# Fitting a nanobody to a sulfur carrier protein

How can a binder cover exposed aromatic and aliphatic side chains while satisfying the amides and carboxylates right beside them? That is the problem posed by this site on the molybdopterin synthase sulfur carrier subunit from Enterocloster. Every structure and binding outcome here is a computed prediction, not a measurement.

Target sequence: MKNSIVVASPLRKFTNGESVIPVKGEQVFQVLLYLREQYPLLVETICNDDLSLKPIVTIYKDDEDISYLGGLHTELKEGERLYIVPTIAGG

Starting nanobody: QVQLQESGGGLVQPGGSLRLSCAASGSISSYDALGWYRQPPGKQREWVATIYRTGTLSYADSVKGRFAISRDNAKNTVYLQMNDLKPEDTAVYYCNAADVDVSSWGQGTQVTVSS

Computed backbone of the complex, before any changes:
Amino acid sequence: MKNSIVVASPLRKFTNGESVIPVKGEQVFQVLLYLREQYPLLVETICNDDLSLKPIVTIYKDDEDISYLGGLHTELKEGERLYIVPTIAGG
Amino acid sequence: QVQLQESGGGLVQPGGSLRLSCAASGSISSYDALGWYRQPPGKQREWVATIYRTGTLSYADSVKGRFAISRDNAKNTVYLQMNDLKPEDTAVYYCNAADVDVSSWGQGTQVTVSS
Repeated sequence: MKNSIVVASPLRKFTNGESVIPVKGEQVFQVLLYLREQYPLLVETICNDDLSLKPIVTIYKDDEDISYLGGLHTELKEGERLYIVPTIAGG
Repeated sequence: QVQLQESGGGLVQPGGSLRLSCAASGSISSYDALGWYRQPPGKQREWVATIYRTGTLSYADSVKGRFAISRDNAKNTVYLQMNDLKPEDTAVYYCNAADVDVSSWGQGTQVTVSS
């Protein structure tokens, strides 16, 4: 496993308290498929059935919101991290 | 894991059109996502468009309204229709087929938009 995803505190009840989870996938979409196998309730909570994100969460690659990259098709390089956090509504 | 080969690239003037094809060595119907990516000169590869197994389409903002992704499962081929081409569309275009465990990439086809 070359990458990890960091899960914000409100979501850790769906990962058995773990904050950093090793993941597989070359794209965010594949990481979500991997997580669905390991933590189905997490994925059900943050994603629609088609794996699109519910608006209540945001995913970052390092420090950049993936919506400004390729969305679910954002590519991951070795050593990059994903962060799942609750979306902060802009004003 | 299928083998993918892109074709249809070339030199075109601004405002012109090209249709890219991506031929697969086997069935593409079982992949969760089929997509097009591009690598502009001196830049990182970037996502362009995706067609999901369900038929849902998704596009990068920079190409919405100008590009159309499609597929023909009987021919095991993915297409990218590119209209109203601009110099910033100049890139090597790659086809991708992906599921939970596997990503297959083509070798790329060069698209150059220049006067």

The target presents F29, Q30, L33, Y34, E37 and G70 on helices, and E26, Q27, H73 and E75 on loops. The binder's CDR1 and CDR2 loops meet F29, CDR2 also reaches H73, and CDR3 hydrogen-bonds to E26, Q27 and Q30. Framework residues complete the interface. This nanobody is the first working design, and each step is compared with the working design of the moment.

## Step 1: S103N

Problem: Predict the direction in which S103N shifts affinity for the target.

Solution: Upward; predicted affinity rises. In CDR3, S103 hydrogen-bonds to target E26 and Q30. The longer asparagine bonds to E26 and Q27 and rests against Q30, so its amide plausibly suits this polar cluster. Binder D32 and V100 gain contacts with target L33 and Y34, respectively, while binder W105 loses its bond to E26. S103N joins the working design.

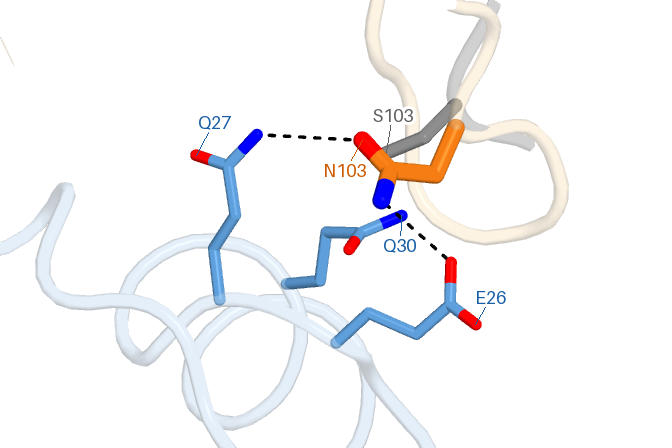
S103N near target E26, Q27 and Q30, with the old side chain gray, the new one orange and target residues blue. Only one of the repeated predictions is pictured each time, with dashes for its possible hydrogen bonds; some don't hold up in repeat predictions, and the text doesn't count them.

## Step 2: A98N and N103S

Problem: Describe how the A98N, N103S variant binds compared with the working design.

Solution: It is predicted to bind far more weakly, with no reliable pose. In CDR3, A98 only grazes target Q27 and Q30. Since N103S merely restores the starting serine, A98N is the likely cause, perhaps because its amide finds no partner. Neither mutation is kept.

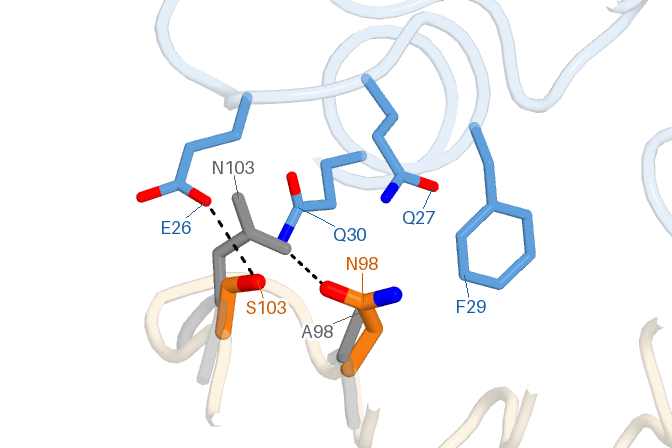
A98N and N103S near target E26, Q27, F29 and Q30.

## Step 3: D99T

Problem: Does D99T strengthen the binder's hold on the target?

Solution: No, predicted binding gets much weaker, and the binder cannot be placed with confidence. D99 in CDR3 makes a backbone hydrogen bond with target Q30. Threonine could do the same, so that contact does not explain the loss. D99 stays.

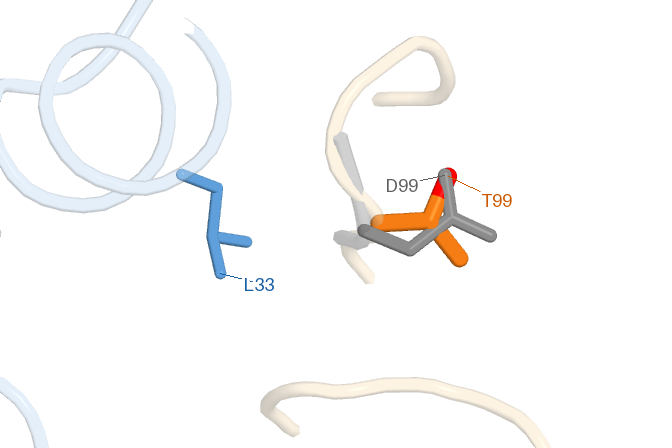
D99T near target L33.

## Step 4: N103V

Problem: What's the verdict on N103V?

Solution: Unfavorable, with far weaker predicted binding and no dependable complex. Valine's side chain cannot replace the asparagine's hydrogen bonds to target E26 and Q27, which suggests that this position needs a polar group. N103 stays.

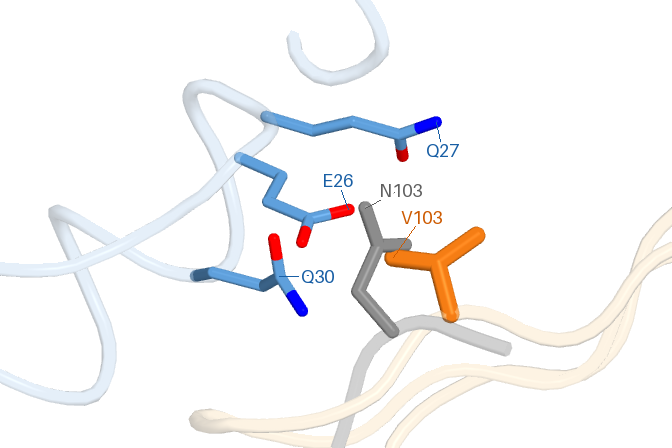
N103V beside target E26, Q27 and Q30.

## Step 5: D99W

Problem: Predict which way D99W moves affinity.

Solution: Downward; predicted affinity drops steeply, and no clear pose emerges. The bulky indole might disturb the loop that bonds to target Q30, but the much smaller threonine also fares badly, so size cannot be the whole explanation. D99 stays.

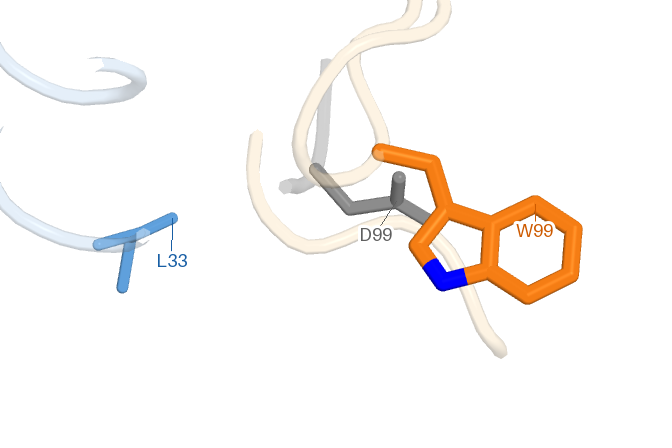
D99W near target L33.

## Step 6: D99V

Problem: Describe how the D99V variant binds relative to the working design.

Solution: It is predicted to bind more weakly. The backbone bond to target Q30 survives, but binder D32 and Y52 lose contact with target F29 as binder A98 gains it. Binder N103 trades packing against Q30 for a hydrogen bond. Position 99 therefore seems to act indirectly, by influencing how the loops sit. D99 stays.

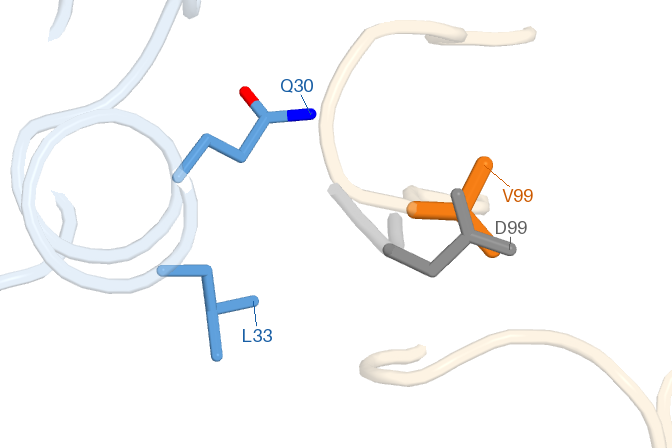
D99V with target Q30 and L33.

## Step 7: A33G and D99T

Problem: Do A33G and D99T together strengthen the binder's hold?

Solution: Yes, they strengthen predicted binding. In CDR1, A33 lies against target F29, whereas glycine only brushes it. T99 preserves the backbone bond to target Q30. D99T alone does very poorly in step 3, so A33G makes the difference when threonine is present. The contacts do not show why, though glycine may allow extra room or flexibility. Both mutations join the working design.

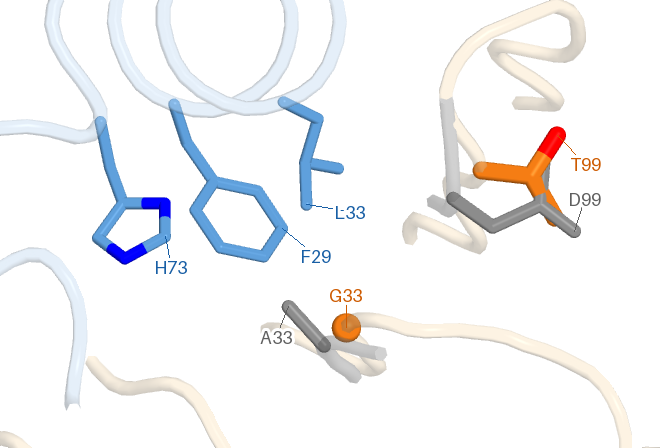
A33G and D99T with target F29, L33 and H73.

## Step 8: A98D

Problem: What's the verdict on A98D?

Solution: Unfavorable, with much weaker predicted binding and an uncertain pose. The alanine methyl now sits against target Q30. A carboxylate there would probably have to shed water without compensation, echoing the result with asparagine. A98 stays.

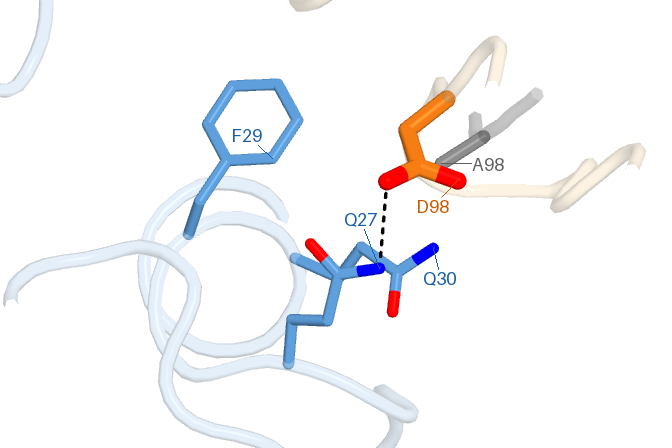
A98D beside target Q27, F29 and Q30.

## Step 9: D32Y and N103R

Problem: Predict the direction in which D32Y and N103R shift affinity.

Solution: Downward; computed affinity falls sharply, leaving no trustworthy pose. D32 in CDR1 touches target F29 and L33, while binder N103 bonds to target E26 and Q27. Both replacements are larger and could crowd the interface, but their effects cannot be separated. Neither is kept.

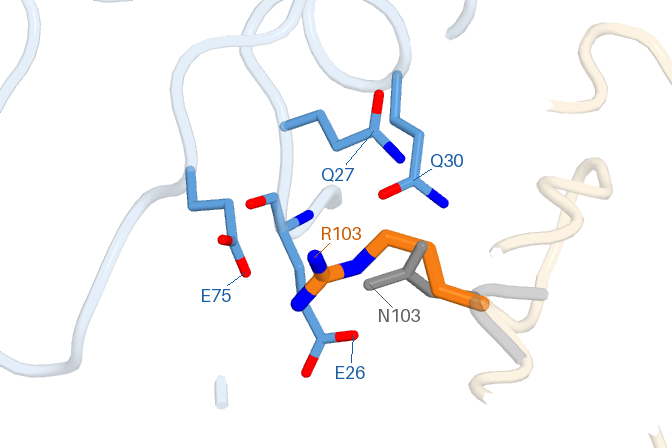
N103R, laid onto the working design's pose, near target E26, Q27, Q30 and E75.

## Step 10: T50R and Y52E

Problem: Describe how the T50R, Y52E variant compares with the working design.

Solution: It is expected to bind far more weakly, and its placement is unresolved. In CDR2, T50 and Y52 both lean on target H73; the tyrosine also hydrogen-bonds to it and touches target F29. Long, charged side chains may be poor partners for these rings. Neither mutation is kept.

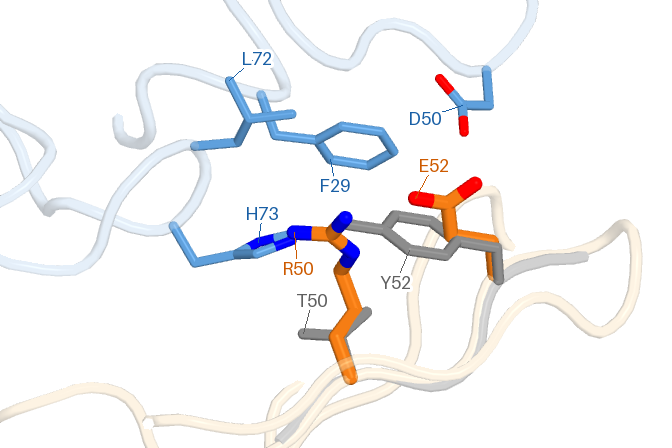
T50R and Y52E, laid onto the working design's pose, near target F29, D50, L72 and H73.

## Step 11: Y52I and T99L

Problem: Do Y52I and T99L tighten the binder's grip?

Solution: No, predicted binding gets far weaker, with no convincing pose. Isoleucine lacks the ring and hydroxyl that Y52 offers target F29 and H73, while leucine alters a sensitive position bonded to target Q30. Either could be responsible, and both are discarded.

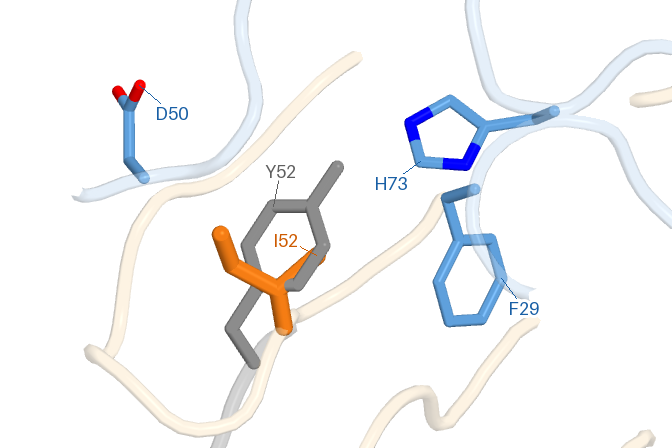
Y52I near target F29, D50 and H73.

## Step 12: T56S and A98V

Problem: What's the verdict on T56S with A98V?

Solution: Favorable: predicted binding improves greatly. Where A98 contacts target Q30, valine also reaches target F29, although binder N103 stops packing against Q30. Position 56 in CDR2 makes no consistent contact before or after. Hydrophobic packing against F29 is a plausible explanation, but neither mutation is tested alone. Both join the working design.

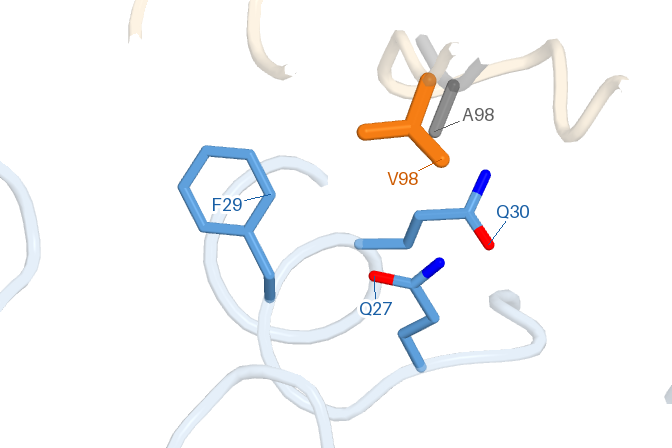
A98V beside target Q27, F29 and Q30.

## Step 13: Y52D

Problem: Predict which way Y52D shifts affinity.

Solution: Downward; predicted affinity drops. The tyrosine's contacts with target F29 and H73 disappear, and aspartate makes no lasting ones, presumably being too short and polar to span the two rings. Binder N103 also loses its bond to target Q27. Y52 stays.

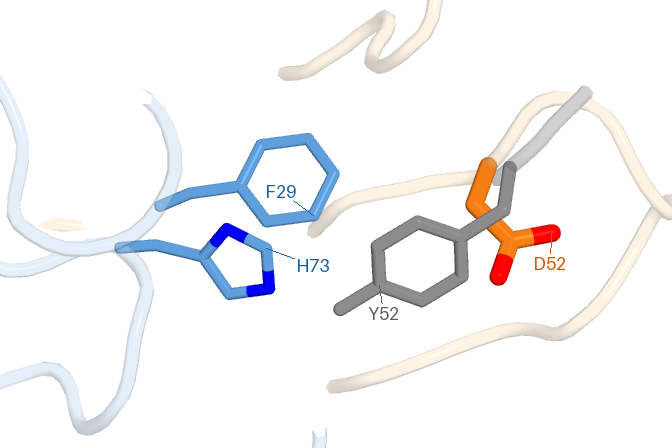
Y52D with target F29 and H73.

## Step 14: T50A and Y52F

Problem: Describe how the T50A, Y52F variant binds compared with the working design.

Solution: It is predicted to bind much more weakly. Both positions still touch target H73, and F52 contacts target F29 and now target D50, but the hydrogen bond to H73 is gone. The tyrosine hydroxyl may matter, although trimming T50 could also contribute. Neither mutation is kept.

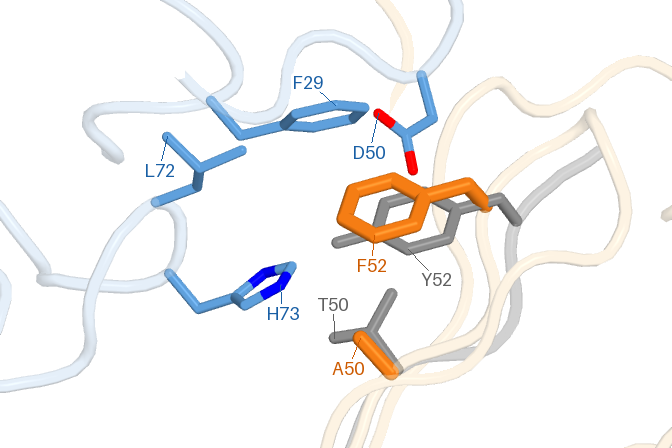
T50A and Y52F near target F29, D50, L72 and H73.

## Step 15: N103S

Problem: Does N103S strengthen the binder's hold?

Solution: No, predicted binding stays roughly where it is. Serine keeps the hydrogen bond to target E26 and loses the one to Q27, while binder W105 regains its bond to E26, perhaps compensating. Asparagine's earlier advantage seems to depend on the surrounding sequence. N103 stays.

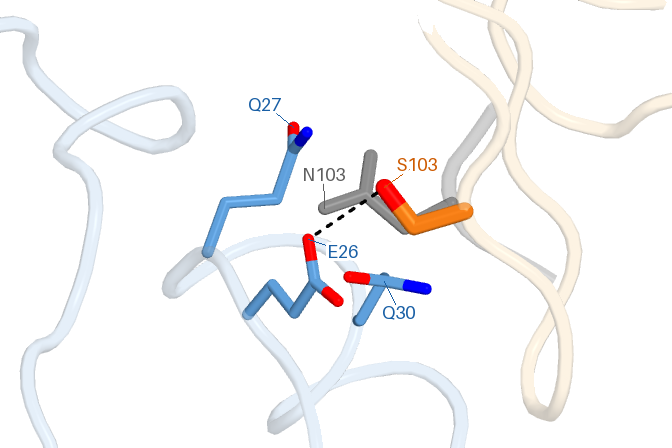
N103S beside target E26, Q27 and Q30.

## Step 16: V98I

Problem: What's the verdict on V98I?

Solution: Unfavorable, with weaker predicted binding. Isoleucine retains contact with target F29 and Q30 and extends to Q27. Binder V100 gains a backbone bond to Q30, but binder N103 loses its bond to Q27. The extra carbon may crowd this polar corner. V98 stays.

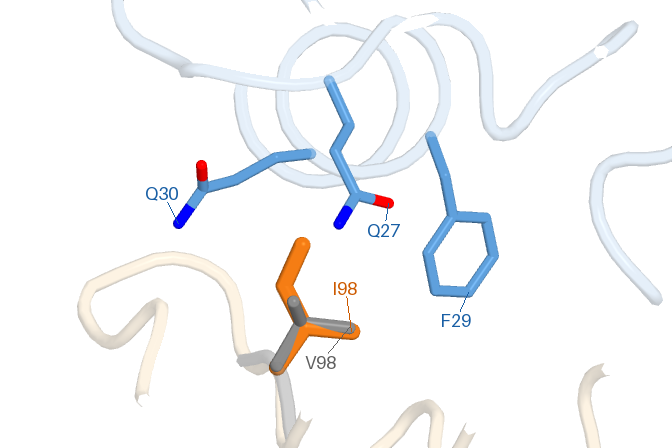
V98I beside target Q27, F29 and Q30.

## Step 17: G33I

Problem: Predict the direction in which G33I moves affinity.

Solution: Downward; modelled affinity falls a long way, and no reliable complex emerges. Glycine only skims target F29. Isoleucine, branched next to the backbone, probably needs more space than this arrangement offers. G33 stays.

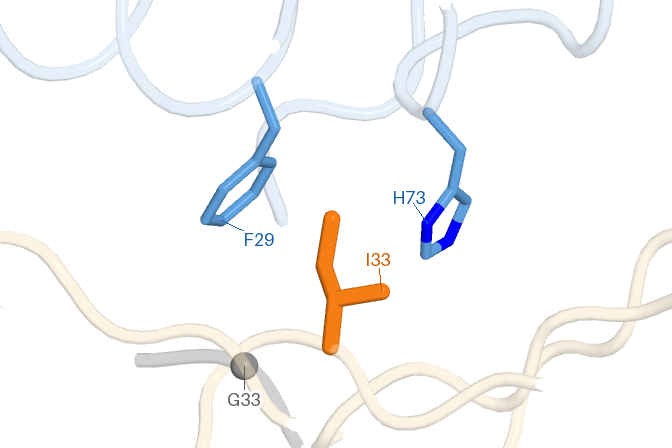
G33I near target F29 and H73.

## Step 18: V102I

Problem: Describe how the V102I variant compares with the working design.

Solution: It is predicted to bind about as well. Either residue at this CDR3 position makes a backbone hydrogen bond with target Q30, and the added carbon finds no new contact. V102 stays.

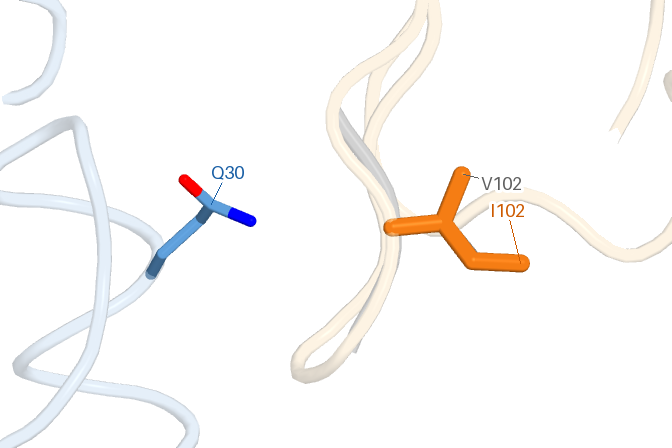
V102I near target Q30.

## Step 19: G33L and V100N

Problem: Do G33L and V100N strengthen binding?

Solution: No, predicted binding gets weaker. The new leucine reaches target F29 and H73. In CDR3, V100 lies across target L33, Y34 and E37, whereas asparagine only grazes F29, Q30 and L33.

The pose also shifts. Binder Y37 exchanges its bond to target Q27 for one to the E75 backbone and touches H73, while binder W47 reaches target L69. Binder D32 and Y52 lose target L33 and F29, respectively. Added bulk at 33 or lost hydrophobic packing at 100 could be responsible. Neither mutation is kept.

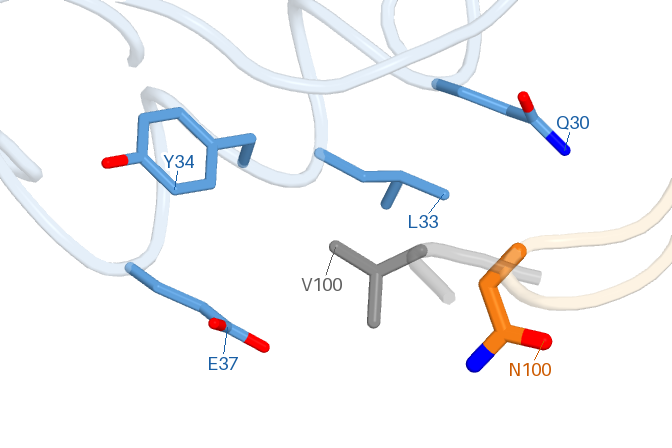
V100N near target Q30, L33, Y34 and E37.

## The resulting design

The best design comes from step 12 and carries A33G, T56S, A98V, D99T and S103N. Its predicted binding is far better than that of the starting nanobody, and its interface is modelled with confidence.

Final sequence: QVQLQESGGGLVQPGGSLRLSCAASGSISSYDGLGWYRQPPGKQREWVATIYRTGSLSYADSVKGRFAISRDNAKNTVYLQMNDLKPEDTAVYYCNAVTVDVNSWGQGTQVTVSS

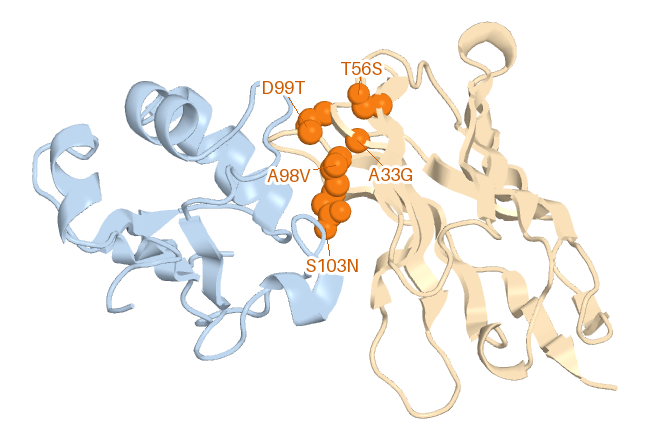
The final complex, with the target pale blue, the binder pale orange and side chains that differ from the start as orange spheres.

## What this target wants from a binder

The predictions favor carefully sized side chains around target F29. At binder position 98, that means a compact hydrophobe: valine does better than isoleucine, and asparagine and aspartate are best avoided. At 33, glycine is favored alongside T99, while variants with large aliphatic residues do worse. Binder Y52 and T50 are the preferred partners for target H73, supplying packing and a hydrogen bond; every variant that replaces the tyrosine loses ground.

In CDR3, the favored design lays V100 against the target helix and makes backbone bonds to target Q30 from positions 99 and 102. Position 102 accepts valine or isoleucine, but changes at 99 are risky and depend on context. Position 103 suits a small hydrogen-bonding side chain facing target E26, asparagine or serine rather than valine.

Binder Y37, R45, W47, N96 and W105 complete the modelled interface, including a salt bridge from R45 to target E75, though no step tests alternatives to them.